Interviewer: The target is an HTH HARE-type domain-containing protein from Halioglobus, possibly a single domain of it: MNHPLLTVTDKVMNMIRSMVCLAMRVAHRRGATSDEIADFLSDWAPDSPGVYHTGLIERALEDLMSEGKVFQAGARWYLAGAVR

The starting binder is a 116-residue nanobody: EVQLQASGGGLVQAGGSLRLSCAASRSISSLFAMGWYRQAPGKQRELVASITSGGNTLYPDSVKGRFAISRDNAENTVYLQMNSLKPEDTAVYYCNTQDFDVRDFWGQGTQVTVSS

Structure prediction before any mutation:
Amino acid sequence: MNHPLLTVTDKVMNMIRSMVCLAMRVAHRRGATSDEIADFLSDWAPDSPGVYHTGLIERALEDLMSEGKVFQAGARWYLAGAVR
Amino acid sequence: EVQLQASGGGLVQAGGSLRLSCAASRSISSLFAMGWYRQAPGKQRELVASITSGGNTLYPDSVKGRFAISRDNAENTVYLQMNSLKPEDTAVYYCNTQDFDVRDFWGQGTQVTVSS
């Protein structure tokens, strides 16, 4: 586990993973860094205060990668198997 | 699972409008997001509009200002209003939903053809 179970609920983490995936679908084929994703989500959904910080985004990206939904090249993250 | 029924496609002249509808088999308030993707022959499927359960909408630059997504939770239906249509909007349009486990469910495509 890259985050203690007692500080972020599964429901919140599922929401963050879903938002990250949706944000990446908009961020063209160039990929994005975790900071770029956090900034995008913070700007796009300002009514969700404090949720989209880089640490949680990185945890979400790692979970998505373990499920085969994204991959990393250097500092940039990409959707695996482009939306067909 | 989620079943999606898309409708509203057709043939329209450039500058015209169409409205697509997508009805879901379960409450859309329990899904993370619903949206519309399109695929032209020989091209990859691309997102054209999405709306989250929280009401946030998302559009790529290619359709921003021309397309508007909305939802009706009571009808379990999402709409895509497409205005100022261009021939490059010609594609098969697919309704999609994403659940909170990042699983995608797709409807049957509906053809939109914009003549010059």

Where do they meet?

Designer: On a mostly helical surface. The target offers hydrophobic side chains at Met19, Leu22, Val26 and Trp44, and polar or charged ones at Asn14, Arg17, Ser18, Arg25 and Glu67. Numbering runs sequentially along each chain, with no antibody scheme. All structures and outcomes here are computed, and none is measured. Each candidate is compared with the template, the best design so far.

Interviewer: How does leucine in place of Phe32, with proline in place of Asp101, alter the interaction?

Designer: The predicted interaction is greatly diminished. The binder's Phe32, in CDR1, rests against the target's Ser18, Met19 and Leu22, while its Asp101 only grazes the surface. Leucine may fill less space and proline may distort CDR3, but the candidate has no reliable pose, and neither edit can be blamed alone.

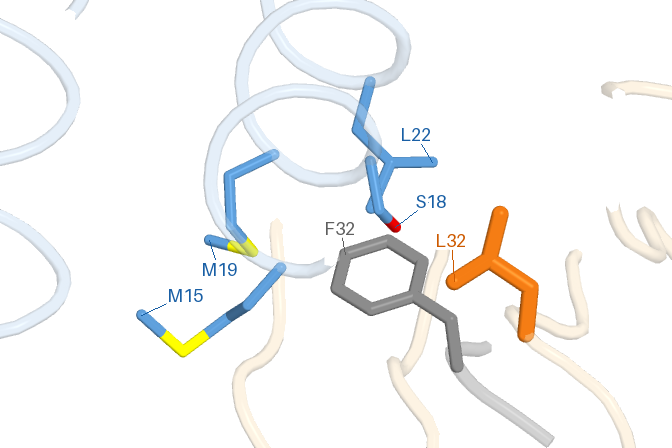
Leucine (orange) in place of Phe32 (gray), with target residues including Ser18, Met19 and Leu22 in blue. These views use one predicted model apiece and draw its polar contacts as dashes; the text goes by what most predictions agree on, which may be fewer bonds.

Interviewer: Would histidine in place of Phe32 and asparagine in place of Asp104 leave binding unaffected?

Designer: No, predicted binding drops sharply, and no convincing complex emerges. Histidine is more polar than phenylalanine, and asparagine lacks the charge with which the binder's Asp104 forms a salt bridge to the target's Arg25. Either could be costly.

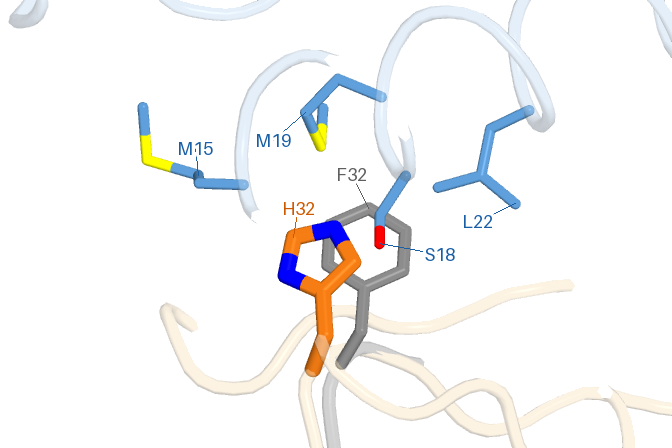
Histidine in place of Phe32, beside the target's Met15, Ser18, Met19 and Leu22.

Interviewer: Could leucine in place of Phe32, with phenylalanine in place of Leu58, weaken the interaction?

Designer: Yes, it is predicted to weaken. The binder's Leu58, in CDR2, nestles among the target's Leu22, Val26, Phe40 and Trp44. Both edits keep hydrophobic side chains, which suggests shape matters too, though the new pose is too uncertain to show how.

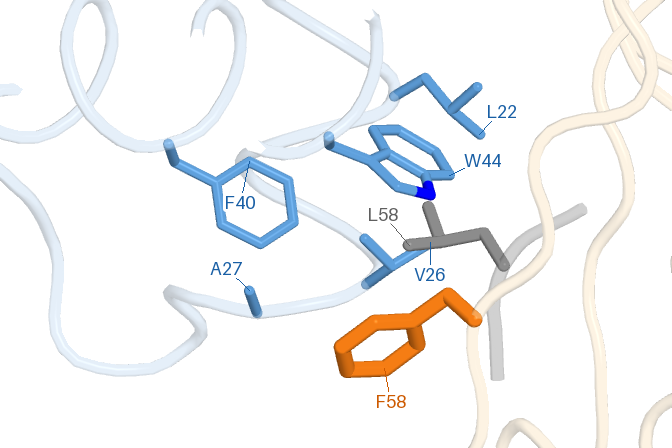
Phenylalanine in place of Leu58, among the target's Leu22, Val26, Phe40 and Trp44.

Interviewer: Is serine in place of Asp104 likely to gain or lose affinity?

Designer: It is expected to lose a great deal, and no dependable pose remains. Short, neutral serine cannot replace the salt bridge to the target's Arg25. Since this edit comes alone, it points to that charge pair as an anchor.

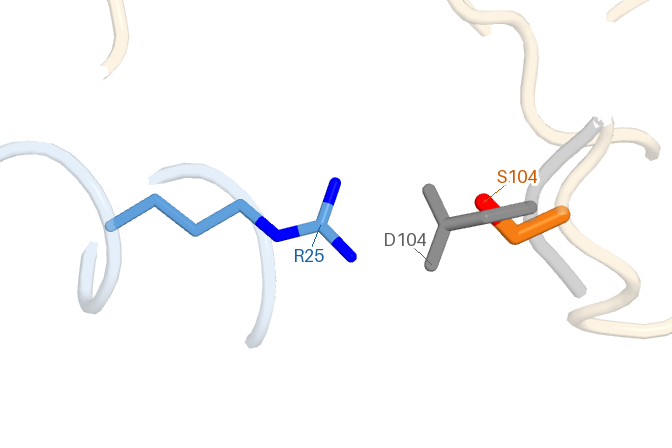
Serine in place of Asp104, overlaid on the template's pose near the target's Arg25.

Interviewer: What do tyrosine in place of Phe32 and arginine in place of Leu58 do?

Designer: They greatly diminish the modelled interaction, so the starting design remains the template. The edits bring a hydroxyl and a charge to side chains that both touch the target's Leu22. Burying either could be unfavorable, but there is no trustworthy pose to check.

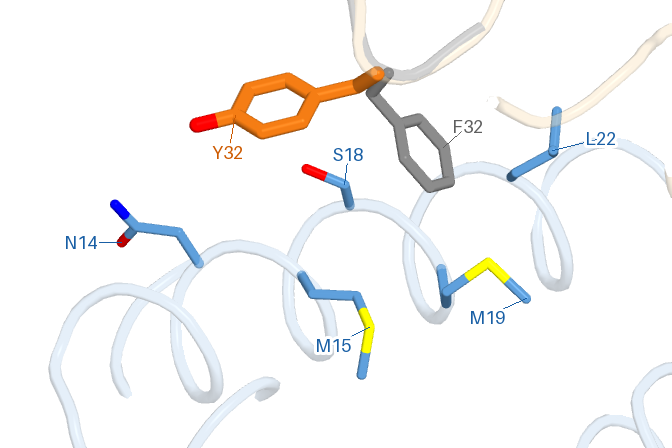
Tyrosine in place of Phe32, overlaid on the template's pose by the target's Ser18, Met19 and Leu22.

Interviewer: Is binding unaffected by phenylalanine in place of Asn56 and leucine in place of Thr57?

Designer: Yes, predicted binding is essentially unaffected, and the template stays. Binder position 56 still leans on the target's Trp44, and position 57 still hydrogen-bonds to it through the backbone, which needs no particular side chain. Packing gains and losses elsewhere may cancel.

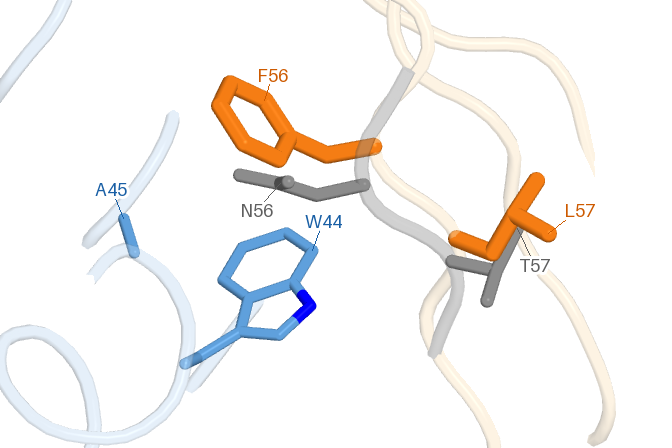
Phenylalanine in place of Asn56 and leucine in place of Thr57, by the target's Trp44 and Ala45.

Interviewer: Could arginine in place of Val102 weaken the interaction?

Designer: Unlikely; it is predicted to strengthen it greatly. The valine, in CDR3, lies against the target's Arg17, Cys21, Leu64 and Lys69. Arginine keeps a backbone hydrogen bond to Lys69 and the packing with Arg17 and Cys21, while adding hydrogen bonds to the target's Asn14 and Ser18 and a salt bridge to its Glu67.

A long side chain with a charged tip seems to suit this polar patch, enough to outweigh the like charge of nearby Arg17 and the loss of two hydrogen bonds from the binder's Gln98. This candidate becomes the template.

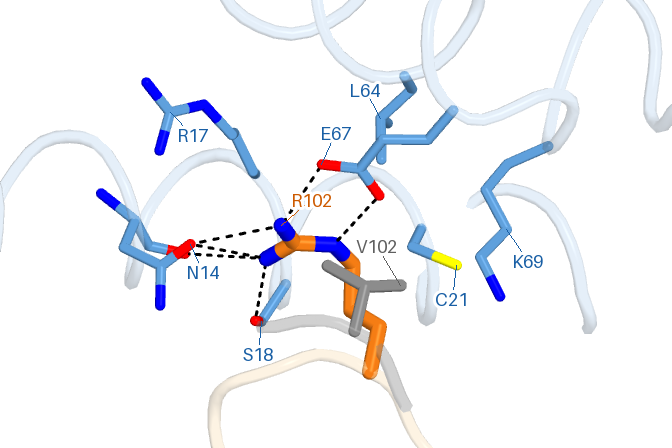
Arginine in place of Val102, with the target's Asn14, Arg17, Ser18, Glu67 and Lys69.

Interviewer: Does arginine in place of Leu58, on its own, gain or lose affinity?

Designer: Predicted affinity falls steeply, with no credible pose. The likely reason is that a charge at this position gives up water for hydrophobic neighbors, the target's Leu22, Val26, Phe40 and Trp44.

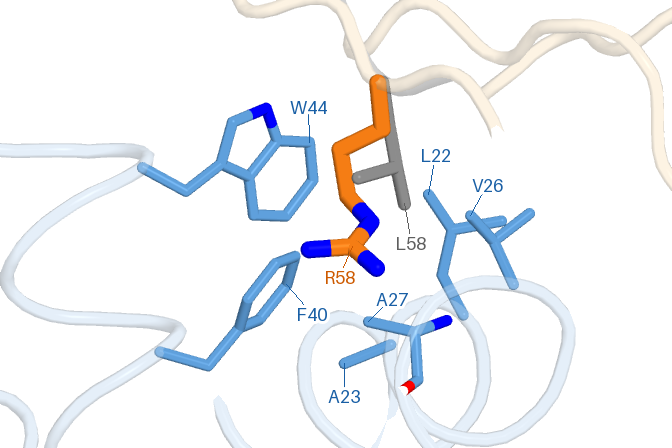
Arginine in place of Leu58, overlaid on the template's pose among the target's Leu22, Val26, Phe40 and Trp44.

Interviewer: How does tyrosine in place of Leu58 alter the interaction?

Designer: The computed interaction is diminished. Tyrosine adds a hydrogen bond to the backbone of the target's Val26 but loses contact with its Leu22. The binder's Tyr37 also lets go of the target's Arg25 and Val83, although its Gln98 regains a bond to Arg25. The larger ring may unsettle the surrounding fit.

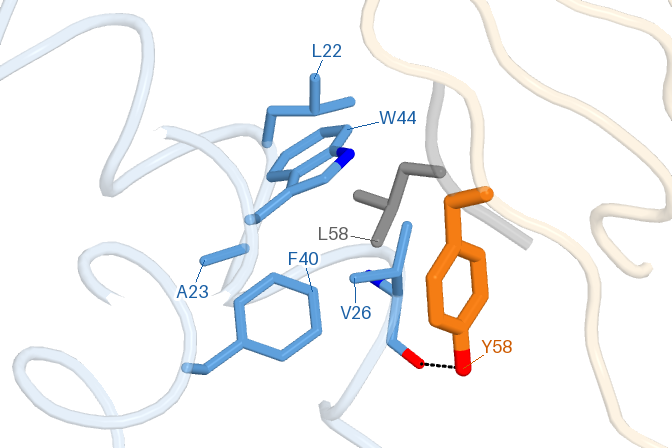
Tyrosine in place of Leu58, near the target's Leu22, Val26, Phe40 and Trp44.

Interviewer: Would isoleucine in place of Leu58 and serine in place of Phe100 leave binding unaffected?

Designer: No, predicted binding rises, and both edits enter the template. Isoleucine keeps contact with the target's Leu22, Val26 and Phe40, though not Trp44. Serine, in CDR3, keeps the backbone hydrogen bond to the target's Asn14. The contacts don't explain the gain, and neither edit is isolated.

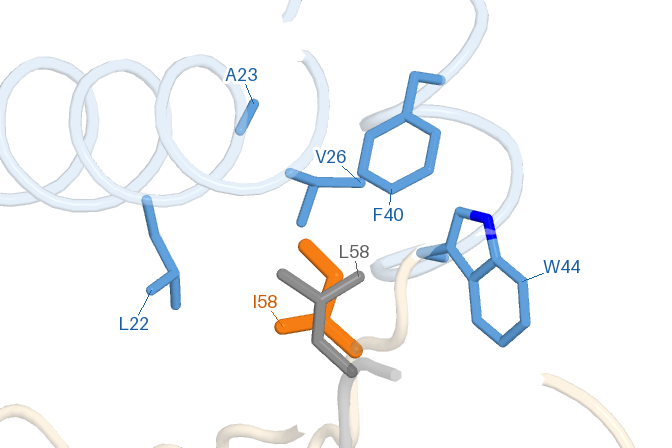
Isoleucine in place of Leu58, near the target's Leu22, Val26, Phe40 and Trp44.

Interviewer: Could tryptophan in place of Phe32, with threonine in place of Asn96, weaken the interaction?

Designer: Yes, the prediction is much weaker, with no settled pose. In the template, the binder's Phe32 meets the target's Ser18 and Met19, while its Asn96 only brushes the target's Arg25. Tryptophan may be too bulky, but threonine could also disturb the base of CDR3.

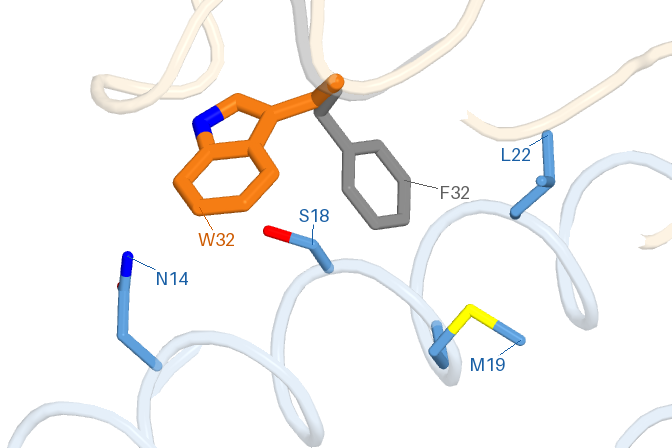
Tryptophan in place of Phe32, overlaid on the template's pose by the target's Ser18, Met19 and Leu22.

Interviewer: Which way does affinity go with phenylalanine in place of Ser100 and glycine in place of Arg102?

Designer: It is expected to fall heavily. Glycine gives up arginine's hydrogen bonds, packing and salt bridge, and hardly reaches the target's Lys69. Binder position 100 also loses its bond to the target's Asn14. An earlier template makes that bond with phenylalanine there, so glycine is the likelier cause, though the edits come together.

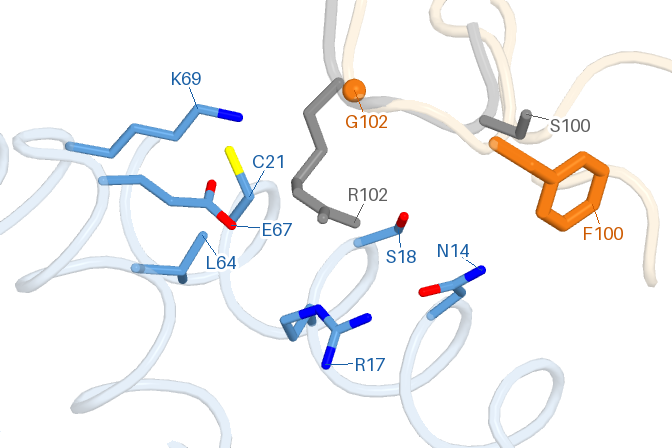
Glycine in place of Arg102 and phenylalanine in place of Ser100, with the target's Asn14, Ser18, Glu67 and Lys69.

Interviewer: What do alanine in place of Asn56 and tryptophan in place of Arg102 do?

Designer: The modelled interaction is greatly diminished, and the binder shifts. Tryptophan lies against the target's Cys21, Arg25 and Leu79 with none of arginine's polar bonds, while position 56 trades the target's Ala45 for Met19. The binder's Tyr37 loses its hold on Arg25 too. Bulk seems a poor substitute for the polar network, although alanine may contribute.

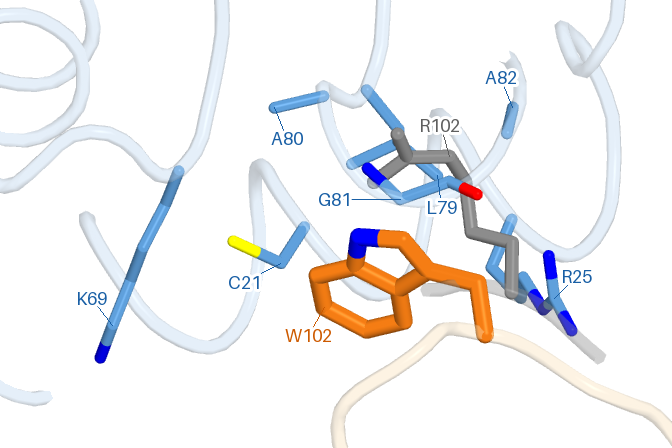
Tryptophan in place of Arg102, with the template overlaid on the new pose, near the target's Cys21, Arg25 and Leu79.

Interviewer: Is binding unaffected by isoleucine in place of Asn56 and leucine in place of Gln98?

Designer: No, computed binding rises, and this candidate becomes the template. Position 56 moves from the target's Ala45 to its Met19 and Trp44. Leucine at 98, in CDR3, settles against the target's Leu22, which glutamine only skims. The binder's Arg45 gains a backbone hydrogen bond to the target's His28, while its Ile58 loses the target's Val26 and Phe40. Both edits match hydrophobic side chains to hydrophobic surface, which plausibly helps, but their shares are unknown.

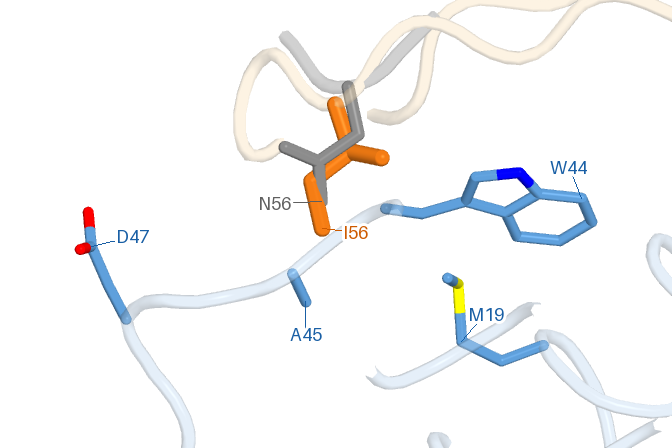
Isoleucine in place of Asn56, beside the target's Met19, Trp44 and Ala45.

Interviewer: Could tryptophan in place of Ile58 weaken the interaction?

Designer: Yes, it is predicted to. Tryptophan keeps the target's Trp44 but swaps Leu22 for Val26. Despite some new contacts nearby, the binder's Tyr37 loses the target's Arg25 and Val83. Tyrosine at 58 brings those same losses, suggesting that a large ring here displaces the neighboring framework.

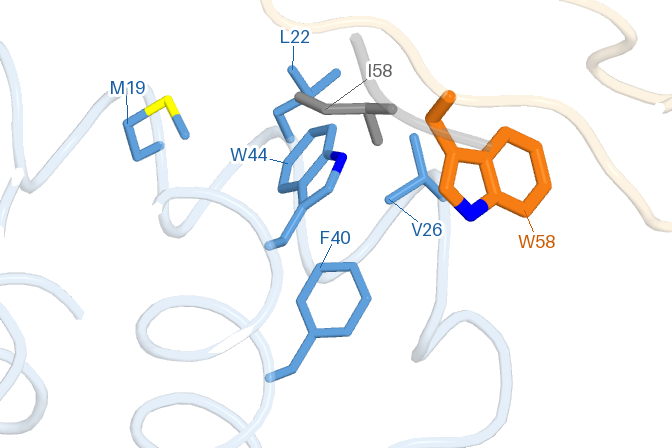
Tryptophan in place of Ile58, among the target's Leu22, Val26, Phe40 and Trp44.

Interviewer: Is proline in place of Ser100 likely to gain or lose affinity?

Designer: A large loss is expected. The binder's Ser100 hydrogen-bonds to the target's Asn14 through its backbone. Proline has no amide hydrogen and restricts backbone angles, so it may break that bond or reshape CDR3. The pose is too uncertain to say which.

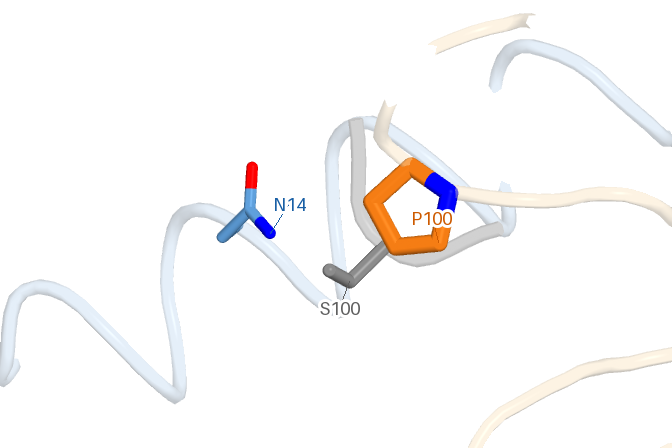
Proline in place of Ser100, overlaid on the template's pose near the target's Asn14.

Interviewer: Which design is best overall?

Designer: The one carrying Ile56, Ile58, Leu98, Ser100 and Arg102. Its interface is modelled with confidence, and it is predicted to bind far better than the start: EVQLQASGGGLVQAGGSLRLSCAASRSISSLFAMGWYRQAPGKQRELVASITSGGITIYPDSVKGRFAISRDNAENTVYLQMNSLKPEDTAVYYCNTLDSDRRDFWGQGTQVTVSS

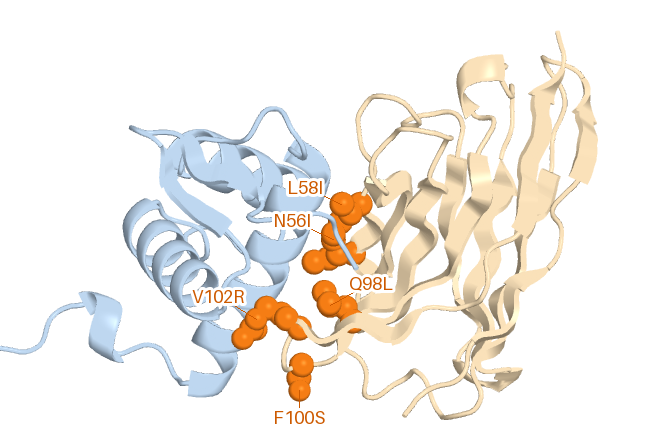
The final complex, with the target pale blue, the binder pale orange and side chains that differ from the start as orange spheres.

Interviewer: What does this target want from a binder?

Designer: The predictions favor two charged anchors, each supported by a single edit: Arg102 for the target's Asn14, Ser18 and Glu67, and Asp104 for its Arg25. Over the target's Met19, Leu22 and Trp44, they favor phenylalanine at 32 and medium-sized aliphatic side chains at 56, 58 and 98, though much of that evidence comes from paired edits. They also favor keeping the backbone bond from position 100 to the target's Asn14, and the framework's Tyr37 against the target's Arg25.

They argue against arginine or large rings at 58, proline at 100, and removing either anchor's charge. Every candidate that replaces Phe32 also fares worse, though always alongside another edit.